Fitting a nanobody to a helical patch on an LprI-domain protein

Glycine and alanine give a binder little to grip. Where they line neighboring helices they leave a shallow, greasy hollow, and a binder has to fill it while accommodating the polar side chains around the rim. That is the problem posed by our target, the lysozyme inhibitor LprI N-terminal domain-containing protein from Chromobacterium vaccinii. Every structure and binding outcome here is computed, and none has been measured.

The target sequence is: MAVLESAEEAKAIEDKRVAAGASDVTILTKKALKGNYQAQRNLAYEYQHGRGSAPYDPPRACAWRGIIMASGSPKVDESDQSNLELACGRLTPAQREQAARIFSEIAEVL

The starting binder, a 114-residue nanobody, is: DVQLQESGGGLVQAGGSLRLSCAASGSIFRYAAVGWWRQAPGKEREFVARIDIFKNIKLADSVKGRFTISIDSAENTLALQMNRLKPEDTAVYYCFAESRRTYWGQGTQVTVSS

Predicted complex (target, then binder):
């Protein structure tokens, strides 16, 4: 495989893929940071599964599920508790610490 | 408003065990970091144990290997299992829940006789 010659091409393709997807995650993140309940759920789902423009990032998905639980939104229900347990229960100890750091960072800007 | 209520304190001989419980009004244990502090007579409040919603646990060095913290978020209860108790564990034990602000219980007395 001609990695060095294709490395710049591969990077350009990856940069275009990231740019094409970034507006979706960026829009969701802006809404989620303003406290939008559905955006927070959508964003967590996308990080958990690597969907849309979001990379696969289980610690970040877990952290956003924690934000939903702490939001005080009257829309929070039993499905949110189950989703938190699912998203966080698969993490290693190190990933759970990462989730707690991400959670704290998000909570500071909400 | 959130109210926390401890139970399970009492008098126990050294080497014995006690299980403390903390119940909360509402659903705060589903999203708050929760745990225990204690205060012995004439001393400042001392950290004992904390668990967050991601199941990260921290224990004071003085209780590691002897105390276990657990949470049942569905029942909205927090527990502290205290084994191999020592006289220096004698204190009032306070439940806390930390979210946007910190809530405290009224405390439960634990007395360990030698």
């Amino acid at each position: 495989m001609a990695v060095l010659e294709s490395a710049e091409e591969a990077k350009a393709i990856e940069d275009k893929r990231v740019a094409a997807g970034a507006s979706d995650v960026t829009i969701l993140t802006k809404k989620a940071l303003k406290g939008n309940y559905q955006a927070q759920r959508n964003l967590a789902y996308e990080y958990q599964h690597g969907r849309g423009s979001a990379p696969y990032d289980p610690p970040r998905a877990c952290a956003w599920r924690g934000i939903i639980m702490a939001s005080g939104s009257p829309k929070v229900d039993e499905s949110d508790q189950s989703n938190l347990e699912l998203a966080c229960g698969r993490l290693t100890p190190a990933q759970r610490e990462q989730a707690a750091r991400i959670f704290s960072e998000i909570a500071e800007v909400l | 408003d959130v109210q926390l209520q401890e139970s399970g304190g009492g008098l126990v001989q050294a080497g014995g065990s006690l299980r403390l419980s903390c119940a909360a009004s509402g659903s705060i244990f589903r999203y708050a970091a929760v745990g225990w502090w204690r205060q012995a007579p004439g001393k400042e409040r001392e950290f004992v144990a904390r668990i967050d919603i991601f199941k990260n646990i921290k224990l004071a060095d003085s209780v590691k290997g002897r105390f276990t913290i657990s949470i049942d978020s569905a029942e909205n209860t927090l527990a502290l299992q205290m084994n191999r108790l020592k006289p220096e564990d004698t204190a009032v034990y306070y439940c806390f829940a930390e979210s946007r602000r910190t809530y405290w219980g009224q405390g439960t007395q634990v007395t360990v006789s030698s």

Numbering runs sequentially along each chain, without an antibody scheme. The binder initially engages through Y31 in its CDR1 loop and I53, F54 and N56 in CDR2. Each step makes substitutions in the best binder so far, the incumbent, and is compared with it.

Step 1 combines Y31G, D52H and R100I. Y31 rests on the target's A70, D52 grazes its A100, and R100, in CDR3, has no stable contact. Our calculations indicate that the trio strongly disfavors complex formation. No reliable pose emerges. Losing the ring over A70 may matter, but the effects cannot be separated.

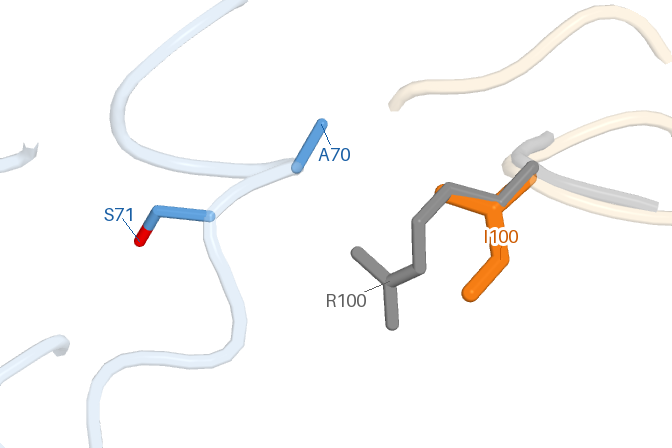
R100I near target A70 and S71, overlaid on the incumbent's pose, with the old side chain gray, the new one orange and target residues blue. The close-ups each come from a single predicted structure, whose polar contacts are dashed; the description keeps to bonds found in a majority of the models.

Step 2 tries F54S, N56P and R100I. F54 nestles among the target's C62, A63, G66, C88, A99, A100 and F103, and its backbone hydrogen-bonds to R96. N56 lies against target R96 and E97, bonding to the R96 backbone. With these substitutions, predicted binding weakens greatly, and the placement becomes uncertain. Serine probably leaves the hollow empty, while proline lacks asparagine's hydrogen-bond donors.

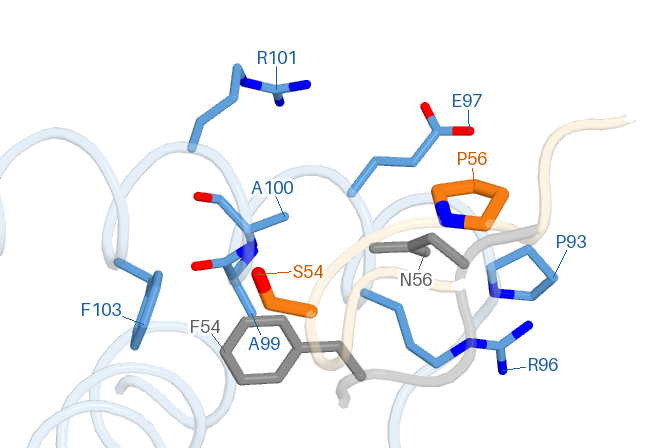
F54S and N56P overlaid on the incumbent's pose, near target R96, E97, A100 and F103.

Step 3 applies Y31V, F54W and N56Y, changing the contacts with target A70, the hollow and the R96 rim. Carrying these, the binder is predicted to bind far worse than the incumbent. The model cannot dock it with confidence. Tryptophan and tyrosine may be too bulky for the spaces they inherit.

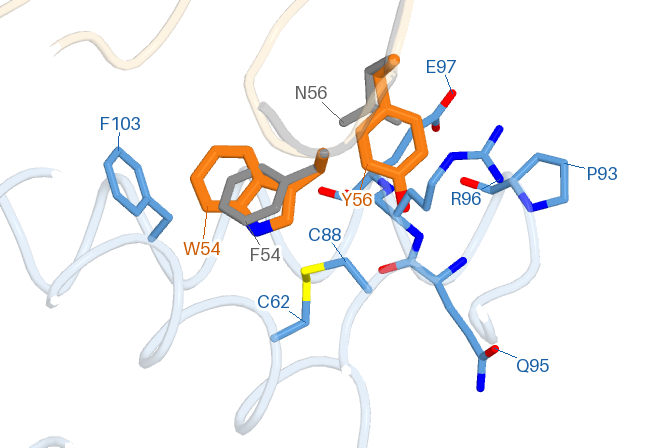
F54W and N56Y overlaid on the incumbent's pose, near target C62, C88, R96 and E97.

Step 4 pairs Y31I with N56I, replacing the ring on target A70 and the amide at R96. For modelled binding, the pair is detrimental. There is no trustworthy pose to inspect, but isoleucine's side chain cannot hydrogen-bond to the target's backbone, a plausible cost.

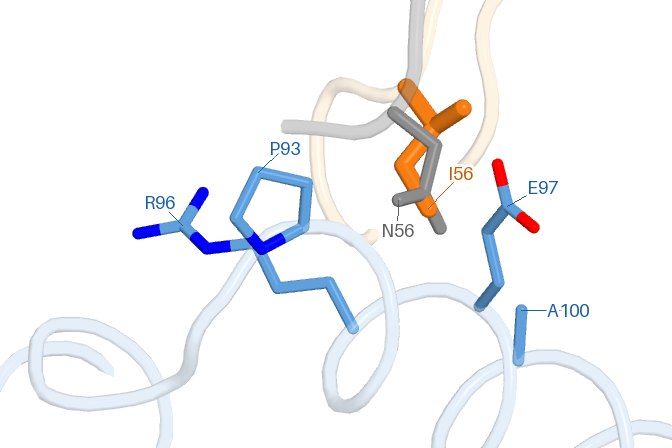
N56I beside target P93, R96, E97 and A100.

Step 5 brings D52S, I53L and R100G. Of the old residues, only I53 sits firmly on the target, at G66. One would expect this variant to bind much more weakly than the incumbent. It finds no dependable pose. Even leucine may fit G66 poorly, though the other substitutions could equally have disturbed the loops.

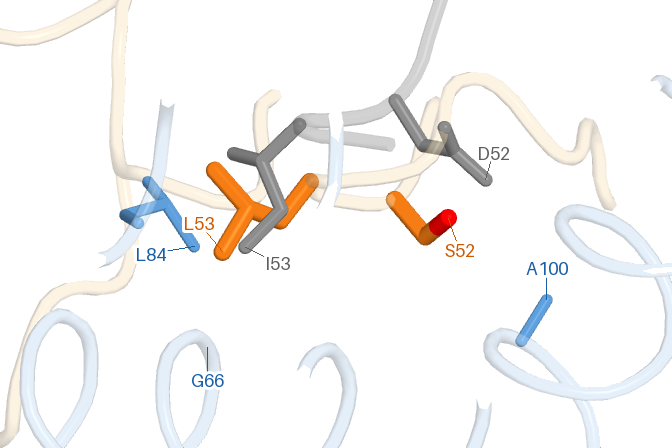
I53L and D52S with target G66, L84 and A100.

Step 6 tests Y31F and I53Y, at the residues covering target A70 and G66. The prediction classes this variant as sharply affinity-lowering, and its pose is unresolved. Since Y31F removes only a hydroxyl, crowding by the tyrosine at 53 is the more natural suspect.

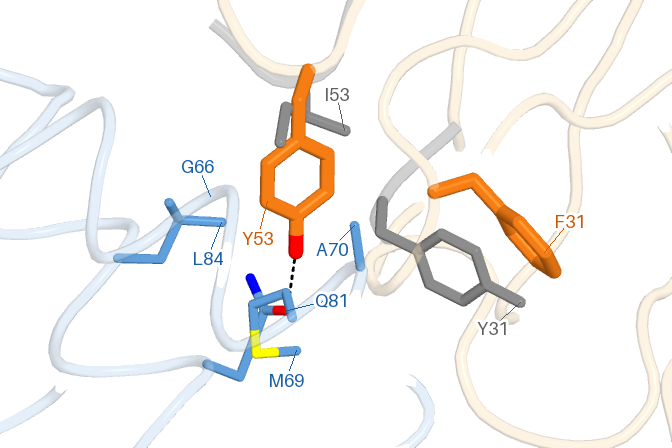
I53Y and Y31F near target G66, M69, A70 and L84.

Step 7 introduces F29N, A32P and K55G. F29 and A32, in CDR1, make no consistent contact, and K55 only brushes target R96. Our calculations indicate that the set favors complex formation, and it becomes the incumbent. N29 now packs and hydrogen-bonds with target Q81, while P32 settles on A70 and F103 as Y31 leaves A70. G55 still just brushes R96. Proline may both stiffen CDR1 and cover nonpolar surface, and glycine may ease the CDR2 turn, but no substitution is tested alone.

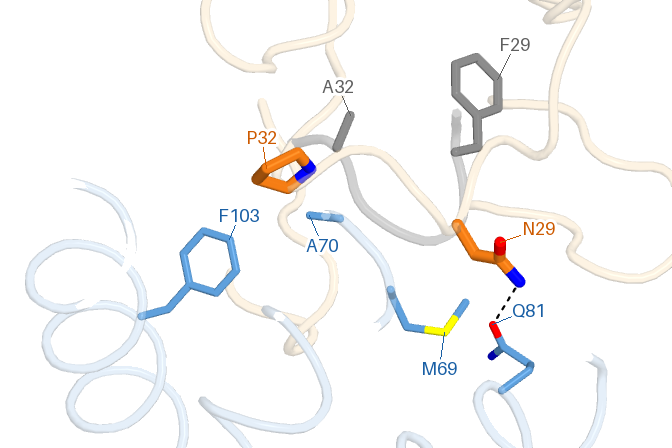
F29N and A32P with target M69, A70, Q81 and F103.

Step 8 makes R30W, P32L and D52R. In the incumbent, R30 lies on target M69 and V76, P32 covers A70 and F103, and D52 skims A100. Once these are applied, modelled binding weakens. The binder adopts a different pose: W30 meets target E85, C88, G89 and R96, with a backbone hydrogen bond to Q81, L32 sits on M69 and A70, and R52 has no lasting partner. The larger side chains may not fit the earlier arrangement, and the new contacts apparently do not compensate.

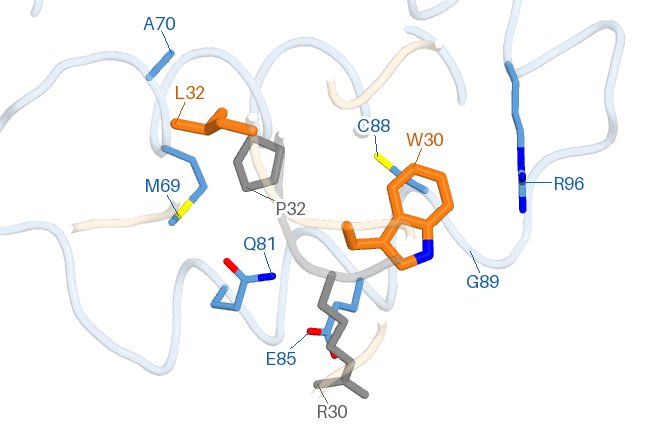
R30W and P32L near target M69, A70, Q81 and E85, with the incumbent overlaid on the variant's pose.

Step 9 combines N29A, I53T and F54M, altering the contacts with target Q81, G66 and the hollow. With this trio, the binder is expected to bind far worse, and no convincing pose remains. Methionine is hydrophobic but lacks a flat ring, so shape may matter here. The Q81 bond from the amide at 29 is also forfeited.

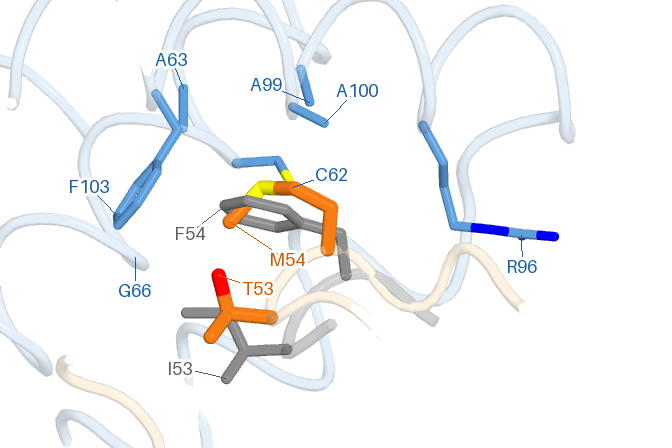
F54M and I53T among target C62, A63, G66 and F103.

Step 10 rewrites CDR2 with I53Q, G55L and N56A, where the old residues touch target G66, graze R96 and bond to its backbone, respectively. For predicted binding, this is highly detrimental. The binder's position is uncertain, perhaps because a nonpolar contact, a flexible turn and a hydrogen bond all change at once.

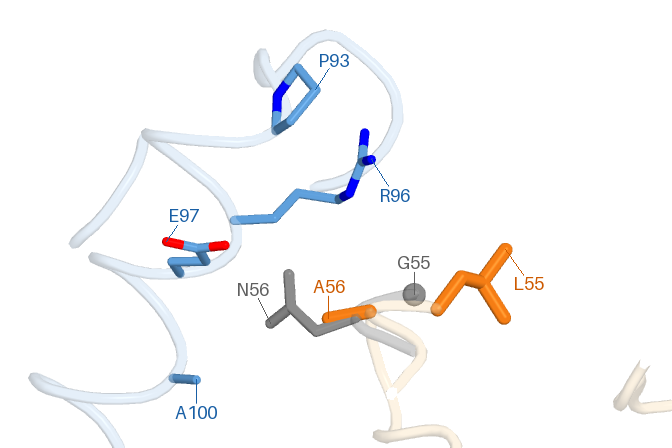
N56A and G55L overlaid on the incumbent's pose, near target P93, R96, E97 and A100.

Step 11 pairs I53Q with F54H, replacing the residues on target G66 and in the hollow. One would expect far weaker binding from this variant. It yields no credible pose. Histidine keeps a ring, but both newcomers are polar, and this surface probably offers little to repay their loss of water.

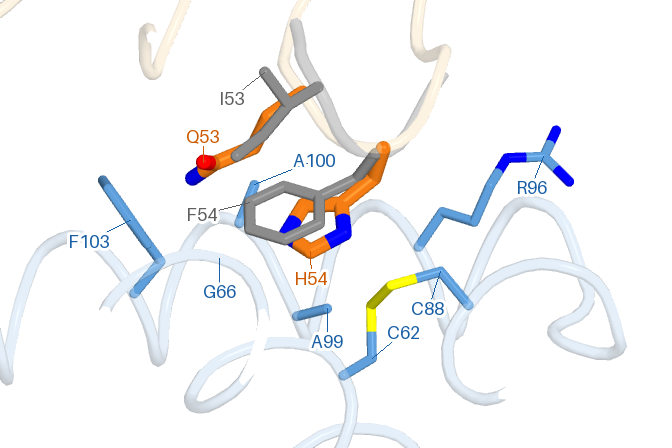
F54H and I53Q overlaid on the incumbent's pose, near target C62, G66, C88 and F103.

Step 12 tries P32G and G55N. P32 rests on target A70 and F103, while G55 hardly reaches R96. The variant is predicted to be affinity-lowering. G32 only grazes F103, and N55 remains marginal at R96. The binder's N29 also stops packing on Q81, and its R30 leaves M69. That pattern suggests proline helps hold CDR1 in place, although G55N may contribute.

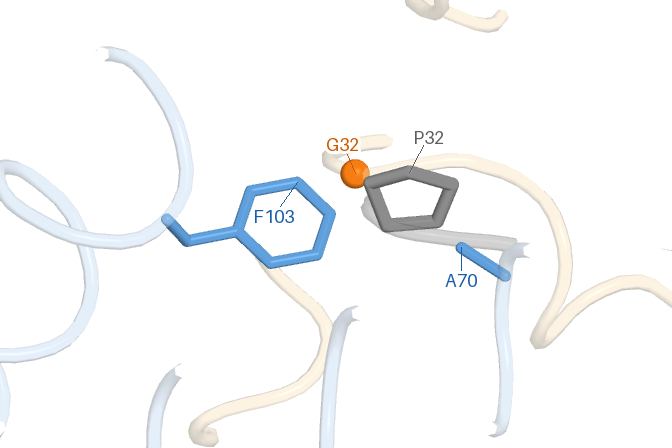
P32G opposite target A70 and F103.

Step 13 applies N29F and S99G. N29 packs and hydrogen-bonds with target Q81, whereas S99, in CDR3, has no regular contact. Our calculations indicate that this pair favors the complex, so it becomes the incumbent. F29 lies on target Q81 and L84, the binder's S27 now supplies a hydrogen bond to Q81, and R30 lets go of M69. G99 stays off the target. Phenylalanine made no firm contact here at the start, so its packing probably depends on the intervening changes, though S99G may also help indirectly.

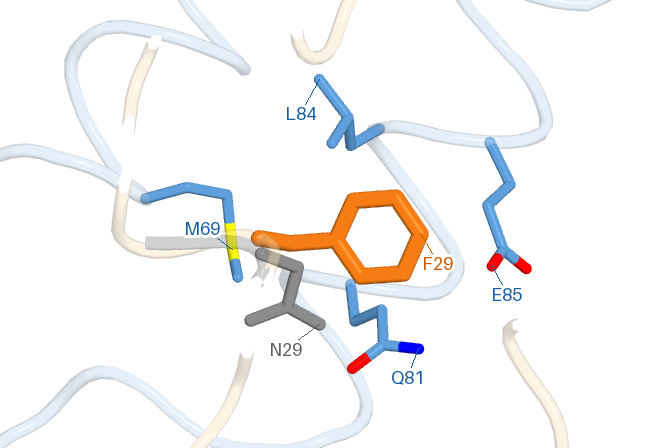
N29F with target M69, Q81, L84 and E85.

Step 14 brings S27G, I53T and F54W, at the bond to target Q81, the contact with G66 and the hollow. With these in place, the computed interaction weakens severely. No pose is well supported. As in step 3, tryptophan may overfill the hollow, but the missing serine hydroxyl and the more polar threonine are also suspects.

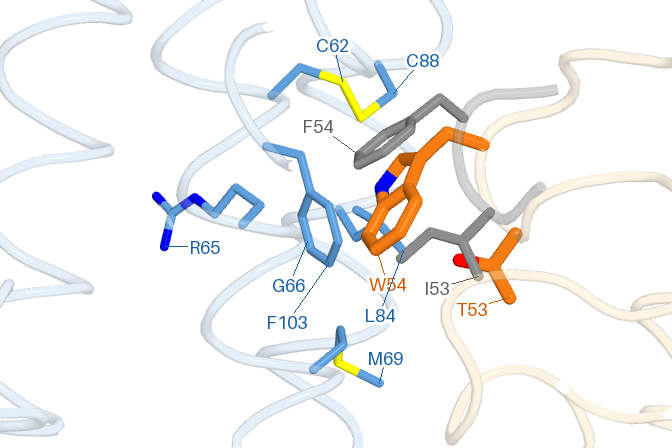
F54W and I53T overlaid on the incumbent's pose, near target C62, G66, C88 and F103.

Step 15 makes P32A, N56V and T102E. P32 covers target A70 and F103, N56 now bonds to the backbones of both R96 and E97, and T102, in CDR3, has no persistent contact. Carrying these, the binder is predicted to bind much worse. A32 keeps only F103, V56 packs on R96 and E97 without hydrogen bonds, and E102 stays clear. The binder's F54 regains a backbone bond to R96, but its F29 loses L84 and its framework S73 loses a bond to target E85. Packing at 56 seems a poor replacement for polar bonds, though P32A may share the blame.

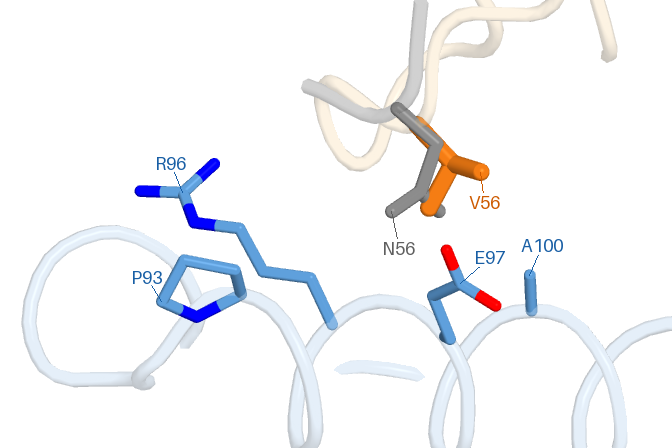
N56V beside target P93, R96, E97 and A100.

Step 16 pairs R30D with I53V, at the residues lying on target V76 and G66. For modelled binding, the pair is strongly detrimental. D30 merely brushes target M69 and A70, and V53 leaves G66, only grazing L84. The binder also loses its S27 bond to Q81, its F29 contact with L84 and its F54 contact with A63. Both side chains are shorter, and the added negative charge may suit this nonpolar patch poorly.

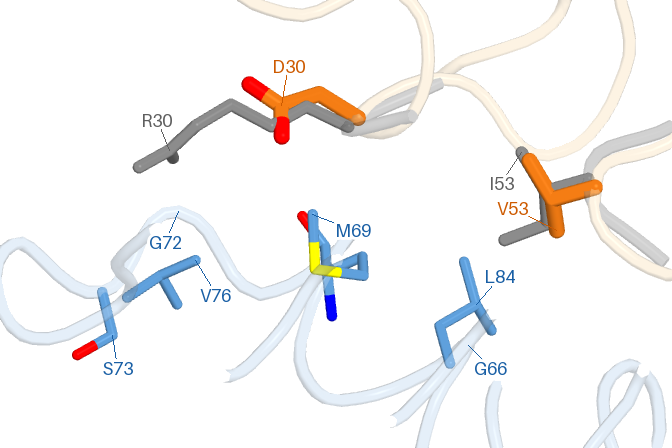
R30D and I53V near target G66, M69, V76 and L84.

The best design is the one from step 13, which differs from the start by A32P, K55G and S99G. It is predicted to bind far better than the start, with a moderately confident interface.

Its sequence is: DVQLQESGGGLVQAGGSLRLSCAASGSIFRYPAVGWWRQAPGKEREFVARIDIFGNIKLADSVKGRFTISIDSAENTLALQMNRLKPEDTAVYYCFAEGRRTYWGQGTQVTVSS

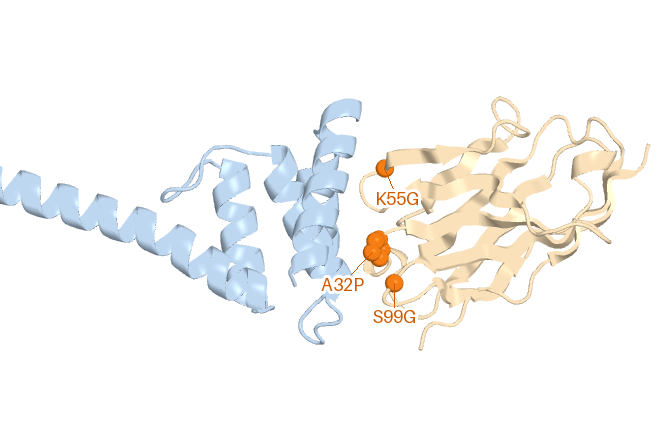
The final complex, with the target pale blue, the binder pale orange and side chains that differ from the start as orange spheres.

The predictions favor a binder anchored by CDR2: phenylalanine at 54 in the target's hollow around C62, C88 and F103, isoleucine at 53 over G66, and asparagine at 56 bonding to the backbone of R96 and E97. In CDR1 they favor proline at 32 on target A70 and F103, phenylalanine at 29 on Q81 and L84, and arginine's long chain at 30 on V76. Small hydroxyls suit the rim, with the binder's S27 bonding to target Q81 and its S73 to E85. The glycines at 55 and 99 are carried along with no clear interface role.

The models argue against resizing 53 or 54 or making them polar, removing the amide at 56, replacing the proline at 32, and putting aspartate or tryptophan at 30. Because every step changes several residues together, these preferences remain inferences.